Interviewer: The target is a bacterial ferrous iron transporter FeoA-like domain-containing protein: MYGKPKTLADLPELGFAIIRGSPGDAPLQARLRELGLCAGTDVEFERRAPLGDPMVVRFRGTRLCLRRAEAALIEVDPADEA
The starting antibody Fv, numbered sequentially along each chain, is: VH: QVQLVQSGAEVKKPGASVKVSCKASGYTFTNYSMHWVRQAPGQGLEYMGWINPKRGETNYAQKFQGRVTMTRDTSISTVYMEVRRLRSDDTAVYYCATSYLVGLVWGQGTLVTVSS VL: DIVMTQSPSSLSASVGDRVTITCRASQNLYNLLHWYQHEPGKAPKLLIYAVDQLEGGVTSRFSGSGSGTDFTLTISTLQPEDFATYYCLQNFSAPLTFGGGTKVDIK

Computed backbone of the complex, before any changes:
């Protein structure tokens, strides 16, 4: 039984995942919904910024910079291990 | 404009395998993941997993681990979903769906009937 | 999982009637509630996305409203081609879930 979901913050660089959702009502989450964040949407962690935070992710054709704490609000299904 | 067209209905015996195809048109195939979902008679939708057409990466729901394989052929914008070791409770309509739009775009469904 | 309770499960109405279908979610969906029309043997057709946004090519007889957990699909003037089953769908949180459907029959 899984006790906690993986989040976008858990992805390795160049990791791919499908968004499961982003529970809550923080202003970032409202903004992401306006940009089309929903369950089933593709997301890729492209790279960290030079200082290691924030993360650069690709989402619906747009690059976003997210702090690790912000990325932790986004639940994901990562690709299966090879 | 965006369209997913699935292969036709199939009748299989228990223990066999089935491979359903889903051909995409009207959008850039490799930019959006494809999801597979099924609905058994009288049941709700059951999520099976996804494939990333660009890289071929997959994720399968726990119930289907070891029995499902998803592949793609980018030259013809087509994904495939195979279920092995079929059982009678695998009888369902199988749908592919893409998240190209904020609401999903669905294929027409493929009925797979598993009977002795 | 988010439970979607759709009502009524079926209805009969006359051409020209105003038809209202409701969908209630077990938690706040914000704007991630969508309406589909489904005819047997065809792909589900998106009518309304994000509660109240009419999908391109869909007749303006269809409209959506609501917020939070309570949502409504309205057909302003029922036409013969509106025979179908209507579903709400949430994609706020995986797994995606549908309402149980509303079958619309012409009286």
């Amino acid at each position: 039984m899984y006790g906690k979901p993986k989040t976008l913050a858990d992805l390795p660089e160049l990791g791919f995942a499908i968004i499961r959702g982003s529970p809550g009502d923080a202003p970032l989450q409202a903004r992401l919904r306006e940009l089309g964040l929903c369950a089933g949407t593709d997301v890729e962690f492209e790279r960290r910024a030079p200082l290691g935070d924030p993360m650069v992710v690709r989402f619906r054709g747009t690059r976003l910079c997210l702090r690790r704490a912000e990325a932790a609000l986004i639940e994901v299904d990562p690709a299966d291990e090879a | 404009q965006v369209q997913l067209v699935q292969s036709g209905a199939e009748v299989k015996k228990p223990g066999a395998s089935v491979k359903v195809s889903c051909k995409a048109s009207g959008y850039t195939f490799t930019n959006y993941s494809m999801h597979w979902v099924r609905q058994a008679p009288g049941q709700g939708l059951e999520y099976m997993g996804w494939i990333n057409p660009k890289r071929g990466e997959t994720n399968y729901a726990q119930k289907f681990q070891g029995r499902v394989t998803m592949t793609r052929d980018t030259s013809i914008s087509t994904v495939y979903m195979e279920v092995r070791r079929l059982r009678s409770d695998d009888t369902a309509v199988y749908y592919c769906a893409t998240s190209y739009l904020v609401g999903l775009v669905w294929g027409q469904g493929t009925l797979v009937t598993v009977s002795s | 999982d988010i439970v979607m309770t759709q009502s009524p499960s079926s209805l009969s109405a006359s051409v020209g009637d105003r038809v209202t279908i409701t969908c209630r979610a077990s938690q706040n969906l914000y704007n991630l509630l969508h309406w589909y029309q489904h005819e047997p043997g065809k792909a589900p057709k998106l009518l309304i996305y994000a509660v109240d946004q009419l999908e391109g090519g869909v007749t303006s007889r269809f409209s959506g409203s609501g917020s939070g957990t309570d949502f409504t699909l309205t057909i302003s003037t029922l036409q013969p081609e509106d025979f179908a089953t209507y579903y709400c769908l949430q994609n706020f949180s995986a797994p995606l879930t549908f309402g149980g459907g509303t079958k619309v029959d012409i009286k």

Designer: All structures and outcomes here come from computation, not experiment.

Interviewer: Does VL Tyr30 to Ser leave binding intact?

Designer: No, it is predicted to impair binding. This CDR-L1 tyrosine hydrogen-bonds to the target's Gly24 backbone and lies against Asp25 and Arg33. Serine, apparently too short, keeps only the Arg33 contact.

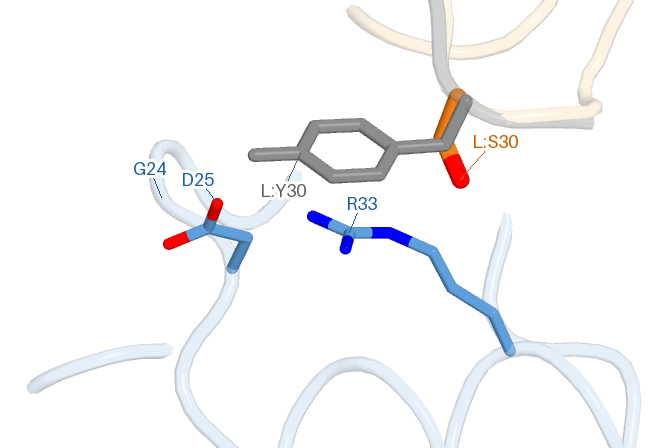
VL Tyr30 to Ser, with the old side chain gray, the new one orange, and target Gly24, Asp25 and Arg33 blue. Only one of the repeated predictions is pictured each time, with dashes for its possible hydrogen bonds; the text counts only contacts that most of the models share.

Interviewer: Does VH Tyr32 to Arg bind more tightly or more loosely than the incumbent?

Designer: More loosely, the model says. The CDR-H1 tyrosine only grazes target Asp42. Arginine might seem a natural partner for that acid, but the mutant cannot be placed reliably, so the cause is unclear.

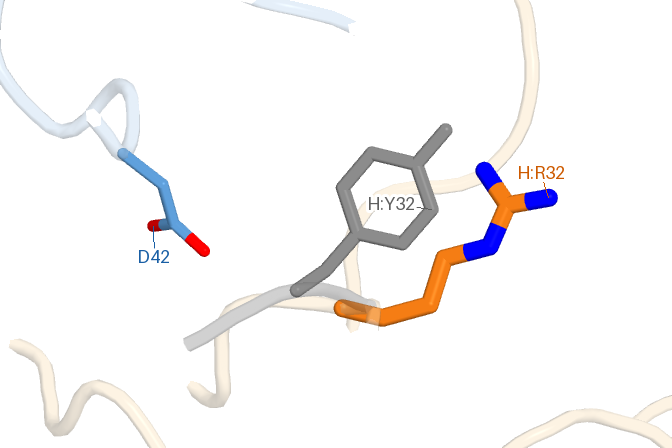
VH Tyr32 to Arg, overlaid on the earlier pose near target Asp42.

Interviewer: What happens with VL Tyr30 to Thr?

Designer: Predicted binding decreases sharply. No trustworthy pose emerges, though threonine presumably cannot replace the tyrosine's reach to target Gly24 and Asp25.

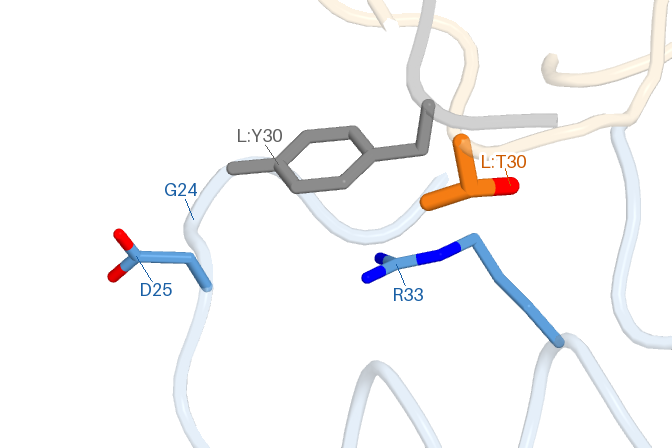
VL Tyr30 to Thr, overlaid on the earlier pose near target Gly24, Asp25 and Arg33.

Interviewer: Is VH Ser33 to Thr enhancing, neutral or detrimental?

Designer: Detrimental, by prediction. This CDR-H1 serine hydrogen-bonds to target Asp42 through both backbone and side chain. Threonine loses both bonds and leans on Ile18, suggesting that its extra methyl spoils the geometry.

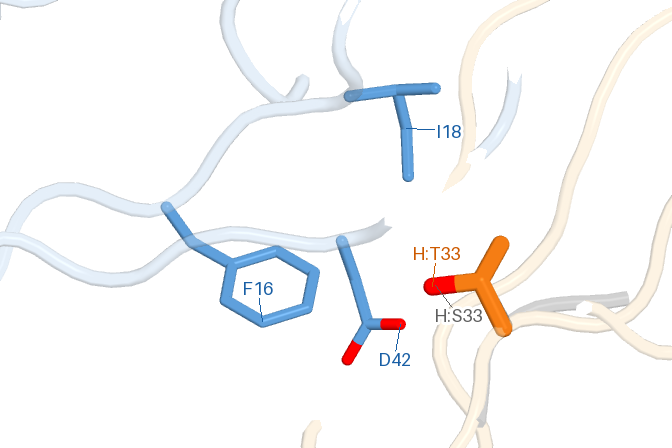
VH Ser33 to Thr beside target Phe16, Ile18 and Asp42.

Interviewer: What does VH Ser33 to Gly with VL Phe92 to Tyr do to affinity?

Designer: It lowers predicted affinity greatly. Glycine removes a hydroxyl that bonds to target Asp42, while tyrosine adds one to a CDR-L3 ring resting on target Pro23. The pose is uncertain, and either mutation could be responsible.

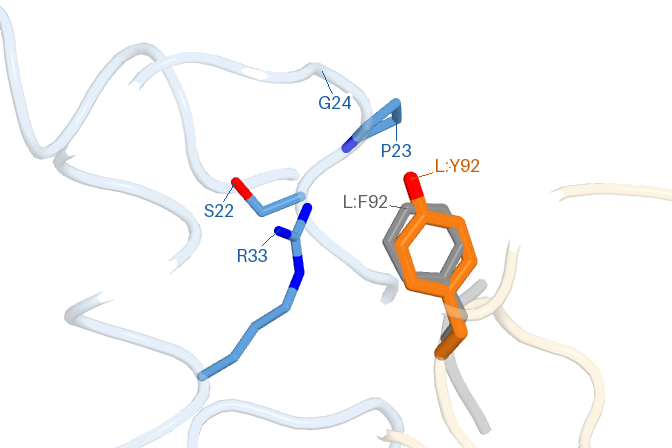
VL Phe92 to Tyr beside target Ser22, Pro23, Gly24 and Arg33.

Interviewer: What follows from VH Glu57 to Leu with VL Ala94 to Leu?

Designer: Improvement, as modelled, making this the incumbent. In CDR-H2, VH Leu57 keeps glutamate's contact with target Phe16, a plausible fit for a nonpolar side chain, but loses Ala79. VL Leu94 trades hydrogen bonds to target Arg20 for packing on Ala39. The pose shifts too, with VH Asn52 and VH Arg55 engaging target Asp42, so neither mutation earns sole credit.

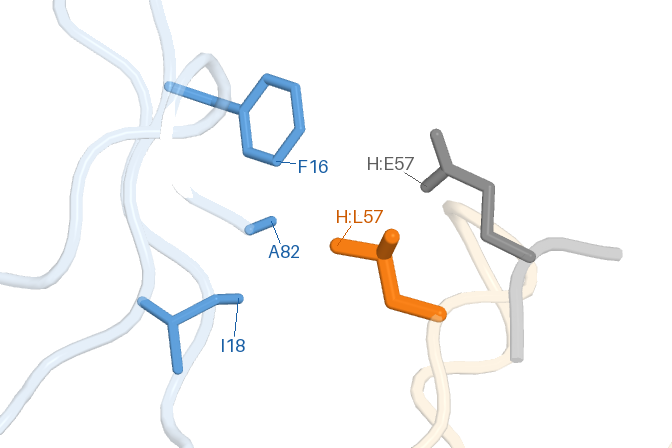
VH Glu57 to Leu near target Phe16, Ile18 and Ala82, with the old binder overlaid on the new pose.

Interviewer: Does binding survive VL Phe92 to Leu with VL Ser93 to Leu?

Designer: Yes, and it is predicted to improve, so both carry forward. VL Leu92 still meets target Pro23, while VL Leu93 covers Gly21 and Pro23, where serine merely brushed Ala39. Nonpolar cover may suit this loop, but the pose also moves, restoring the bonds from VH Ser33 to target Asp42.

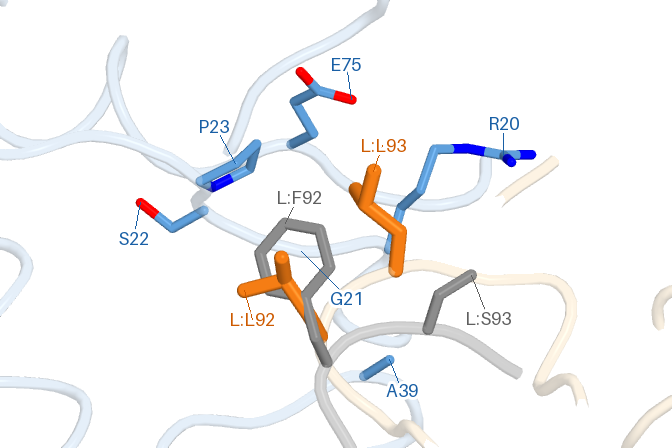
VL Phe92 to Leu and VL Ser93 to Leu beside target Arg20 through Pro23, Ala39 and Glu75.

Interviewer: On this incumbent, is VL Tyr30 to Thr tighter or looser?

Designer: Far looser in the model. Threonine hydrogen-bonds to target Arg33, but gives up tyrosine's packing on Pro23 and Gly24 and its bond to the Gly24 backbone. The new bond seems a poor substitute.

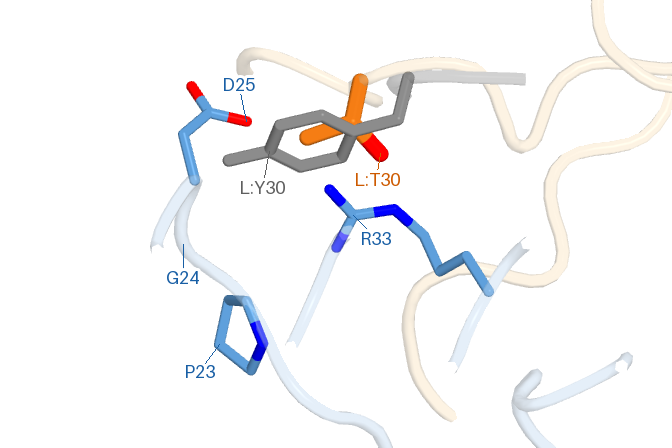
VL Tyr30 to Thr beside target Pro23, Gly24, Asp25 and Arg33.

Interviewer: Suppose I introduce VL Leu93 to Arg?

Designer: Binding is expected to decrease. Arginine forms a salt bridge with target Glu75, but abandons Gly21 and Pro23 and approaches the positive Arg20. Lost packing and repulsion probably outweigh the bridge.

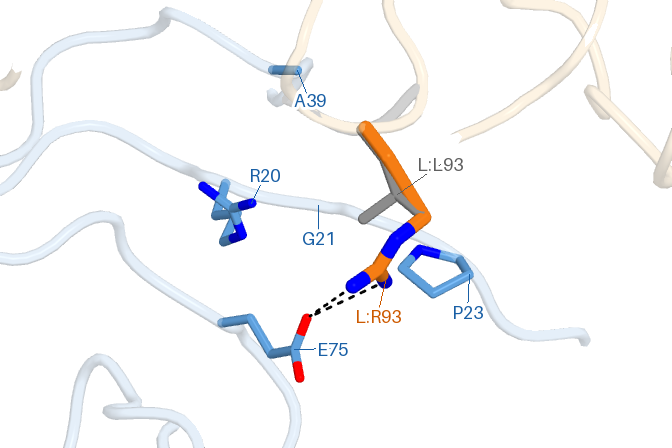
VL Leu93 to Arg beside target Arg20, Gly21, Pro23 and Glu75.

Interviewer: How would you classify VL Leu93 to Arg with VL Leu94 to Val?

Designer: Strongly detrimental, by prediction. Arginine again pairs with target Glu75. In the incumbent, VL Leu94 bonds to target Arg20 through its backbone and packs against Arg20, Ala39 and Asp77; valine reaches only Arg20. Since the pair fares worse than arginine alone, the shorter side chain likely adds a cost.

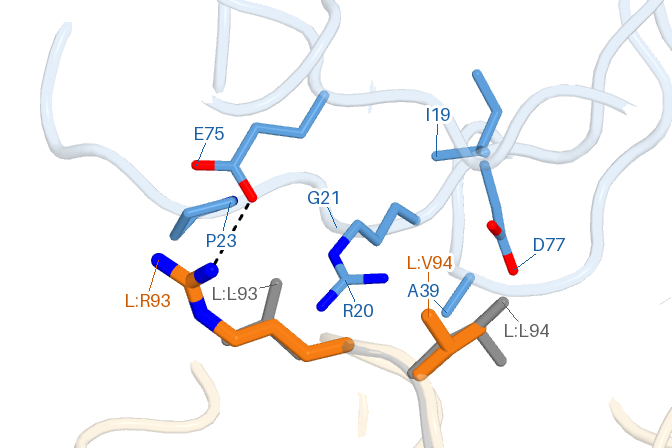
VL Leu93 to Arg and VL Leu94 to Val beside target Arg20, Gly21, Ala39, Glu75 and Asp77.

Interviewer: What does VH Thr58 to Gly do to affinity?

Designer: Nothing meaningful; computed affinity holds steady, and the incumbent stays. This CDR-H2 threonine only skims target Asp80, and glycine skims Ala79, so there seems little to lose.

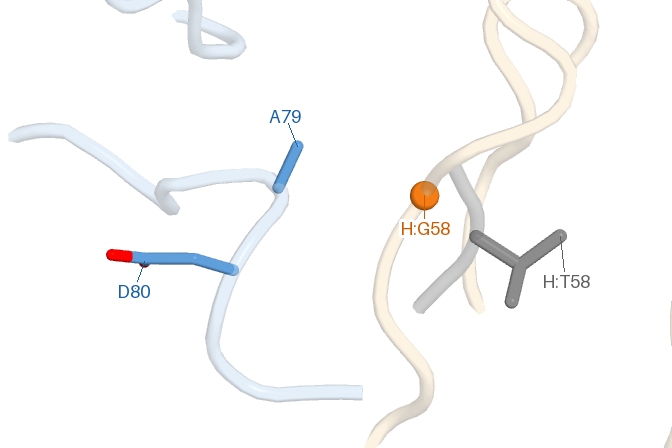
VH Thr58 to Gly beside target Ala79 and Asp80.

Interviewer: What is the consequence of VH Leu101 to Tyr?

Designer: None, as predicted, so leucine remains. It hardly meets target Arg60 from CDR-H3. Tyrosine gains a hydrogen bond there, but through its backbone, and the ring appears to add little.

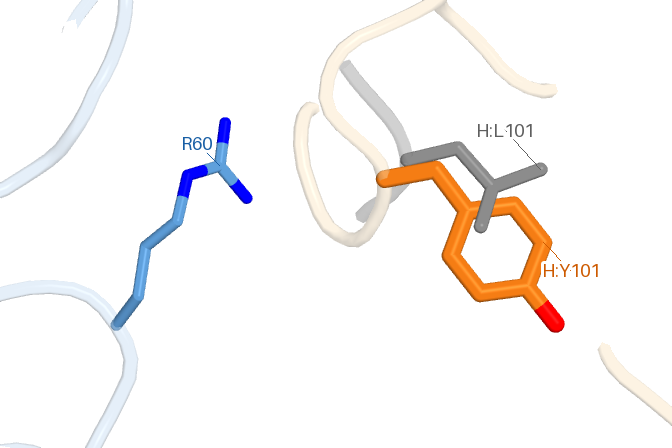
VH Leu101 to Tyr beside target Arg60.

Interviewer: Does VL Leu94 to Glu leave binding intact?

Designer: No, modelled binding suffers. Glutamate keeps the backbone pairing with target Arg20 but loses packing on Ala39 and Asp77. It also brings negative charge close to Asp77, which probably repels it.

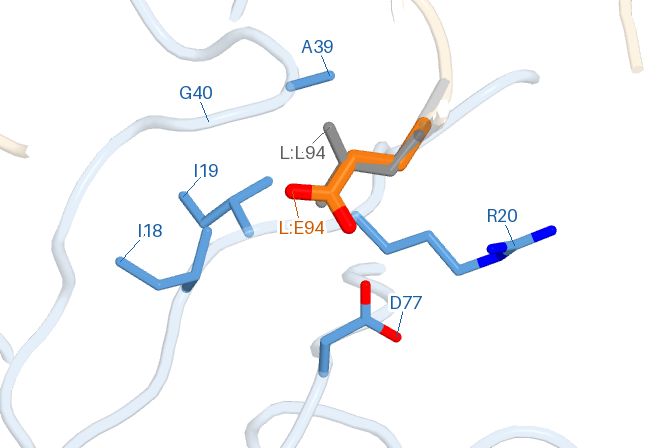
VL Leu94 to Glu beside target Arg20, Ala39 and Asp77.

Interviewer: Is VH Val102 to Tyr with VL Leu96 to Asn tighter or looser?

Designer: Looser, by prediction. Before and after, VH position 102 lightly touches target Gly36, Cys38 and Arg60, and VL position 96 grazes Ala39, which explains little. Elsewhere, CDR-H2 loses polar contacts with target Asp42, Glu44 and Asp77, though I cannot say which mutation causes that.

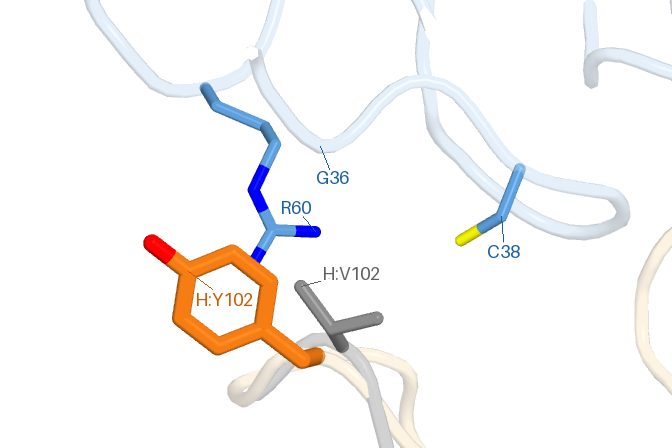
VH Val102 to Tyr beside target Gly36, Cys38 and Arg60.

Interviewer: What happens if I introduce VL Tyr30 to Leu?

Designer: Predicted binding decreases. Leucine keeps contact with target Pro23 and Arg33 but cannot hydrogen-bond to Gly24. Nonpolar bulk alone seems insufficient; this site appears to favor a long ring tipped with a hydroxyl.

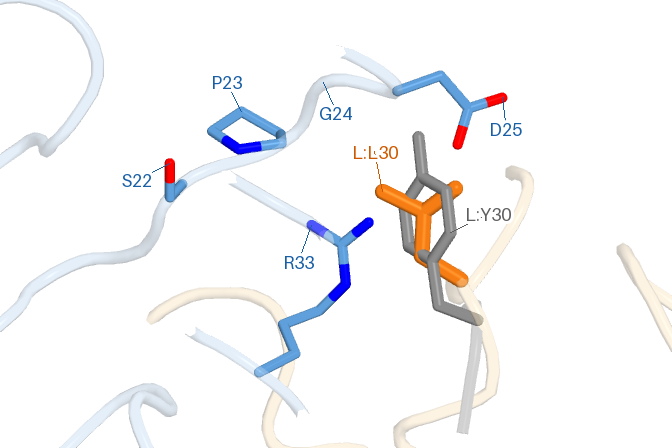
VL Tyr30 to Leu beside target Pro23, Gly24 and Arg33.

Interviewer: Is VH Thr58 to Ile enhancing, neutral or detrimental?

Designer: Enhancing in the model, and it becomes the incumbent. Where threonine scarcely met target Asp80, isoleucine packs against Asp80 and Ala82 and pairs backbones with Asp80. VH Gly56 gains a backbone bond to Ala82 as well. The larger branched side chain may settle the target's tail along CDR-H2.

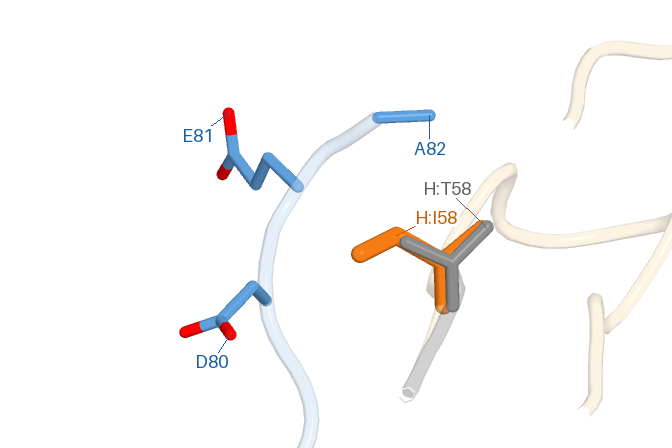
VH Thr58 to Ile beside target Asp80, Glu81 and Ala82.

Interviewer: What does VH Gly56 to Ala with VL Leu96 to Val do to affinity?

Designer: It lowers computed affinity. Alanine keeps the backbone bond to target Ala82, and valine grazes Ala39 as leucine does. CDR-H3 loses contacts with target Asp42 and Gly36, but the mutated sites themselves offer no explanation.

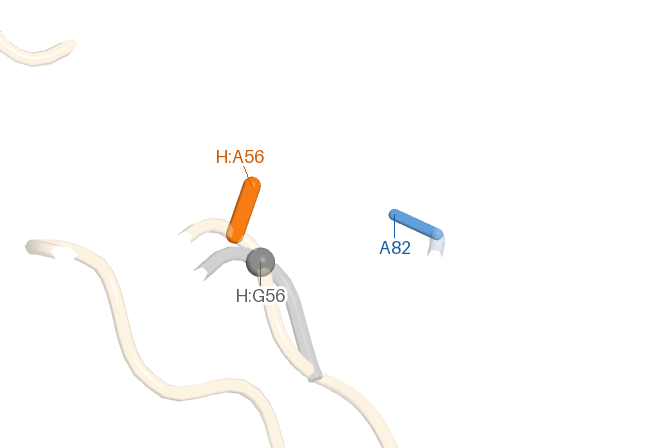
VH Gly56 to Ala beside target Ala82.

Interviewer: What about VH Ser33 to Arg with VH Asn52 to Arg?

Designer: Decline, and a steep one by prediction. Both original residues hydrogen-bond to target Asp42, and VH Asn52 also contacts Phe16. Two arginines may crowd that site despite their complementary charge, but without a dependable pose that is a guess.

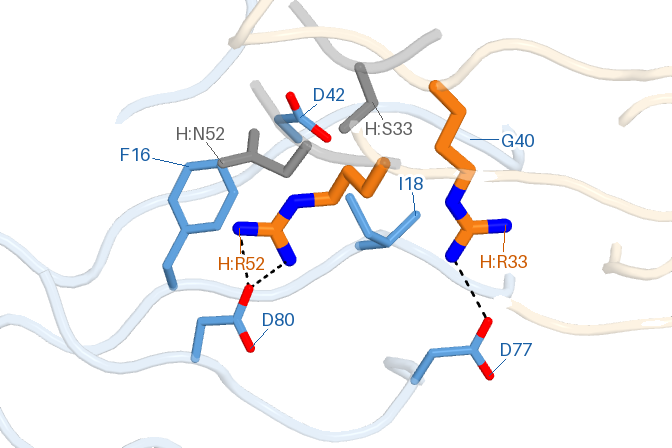
VH Ser33 to Arg and VH Asn52 to Arg near target Phe16, Ile18 and Asp42.

Interviewer: Which design comes out best overall?

Designer: The one combining VH Glu57 to Leu, VH Thr58 to Ile, VL Phe92 to Leu, VL Ser93 to Leu and VL Ala94 to Leu. It is predicted to bind far better than the start, with a confidently modelled interface: VH: QVQLVQSGAEVKKPGASVKVSCKASGYTFTNYSMHWVRQAPGQGLEYMGWINPKRGLINYAQKFQGRVTMTRDTSISTVYMEVRRLRSDDTAVYYCATSYLVGLVWGQGTLVTVSS VL: DIVMTQSPSSLSASVGDRVTITCRASQNLYNLLHWYQHEPGKAPKLLIYAVDQLEGGVTSRFSGSGSGTDFTLTISTLQPEDFATYYCLQNLLLPLTFGGGTKVDIK

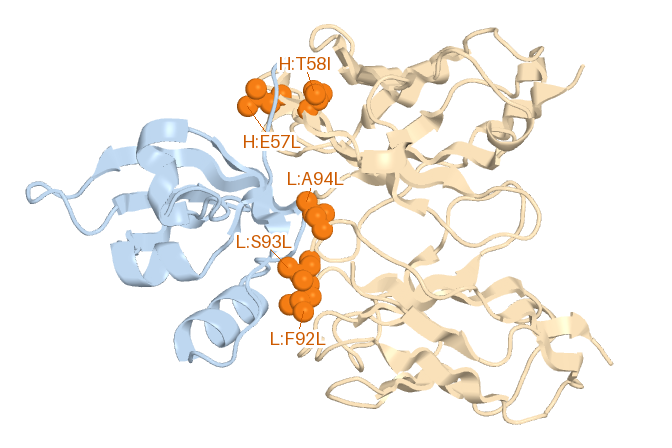
The final complex, with the target pale blue, the binder pale orange and the changed side chains as orange spheres.

Interviewer: What does this target want from a binder?

Designer: The predictions favor nonpolar packing around a few well-placed hydrogen bonds. Leucines at VL 92 to 94 cover the target's Arg20, Gly21, Pro23 and Ala39. VH Trp50 and VH Leu57 lie against its Phe16, and VH Ile58 follows its tail. Among polar contacts, they favor tyrosine at VL 30 for the target's Gly24 backbone and serine at VH 33 for its Asp42. That acid also accepts bonds from VH Asn52 and VH Ser99, while VH Lys54 and VH Arg55 pair with target Glu44.

They disfavor smaller residues at VL 30, extra bulk at VH 33, and charges at VL 93 or 94, where each charge tried meets a like one on the target. A nearby acid is not reason enough to add arginine, since every mutant that does so is predicted to bind more weakly.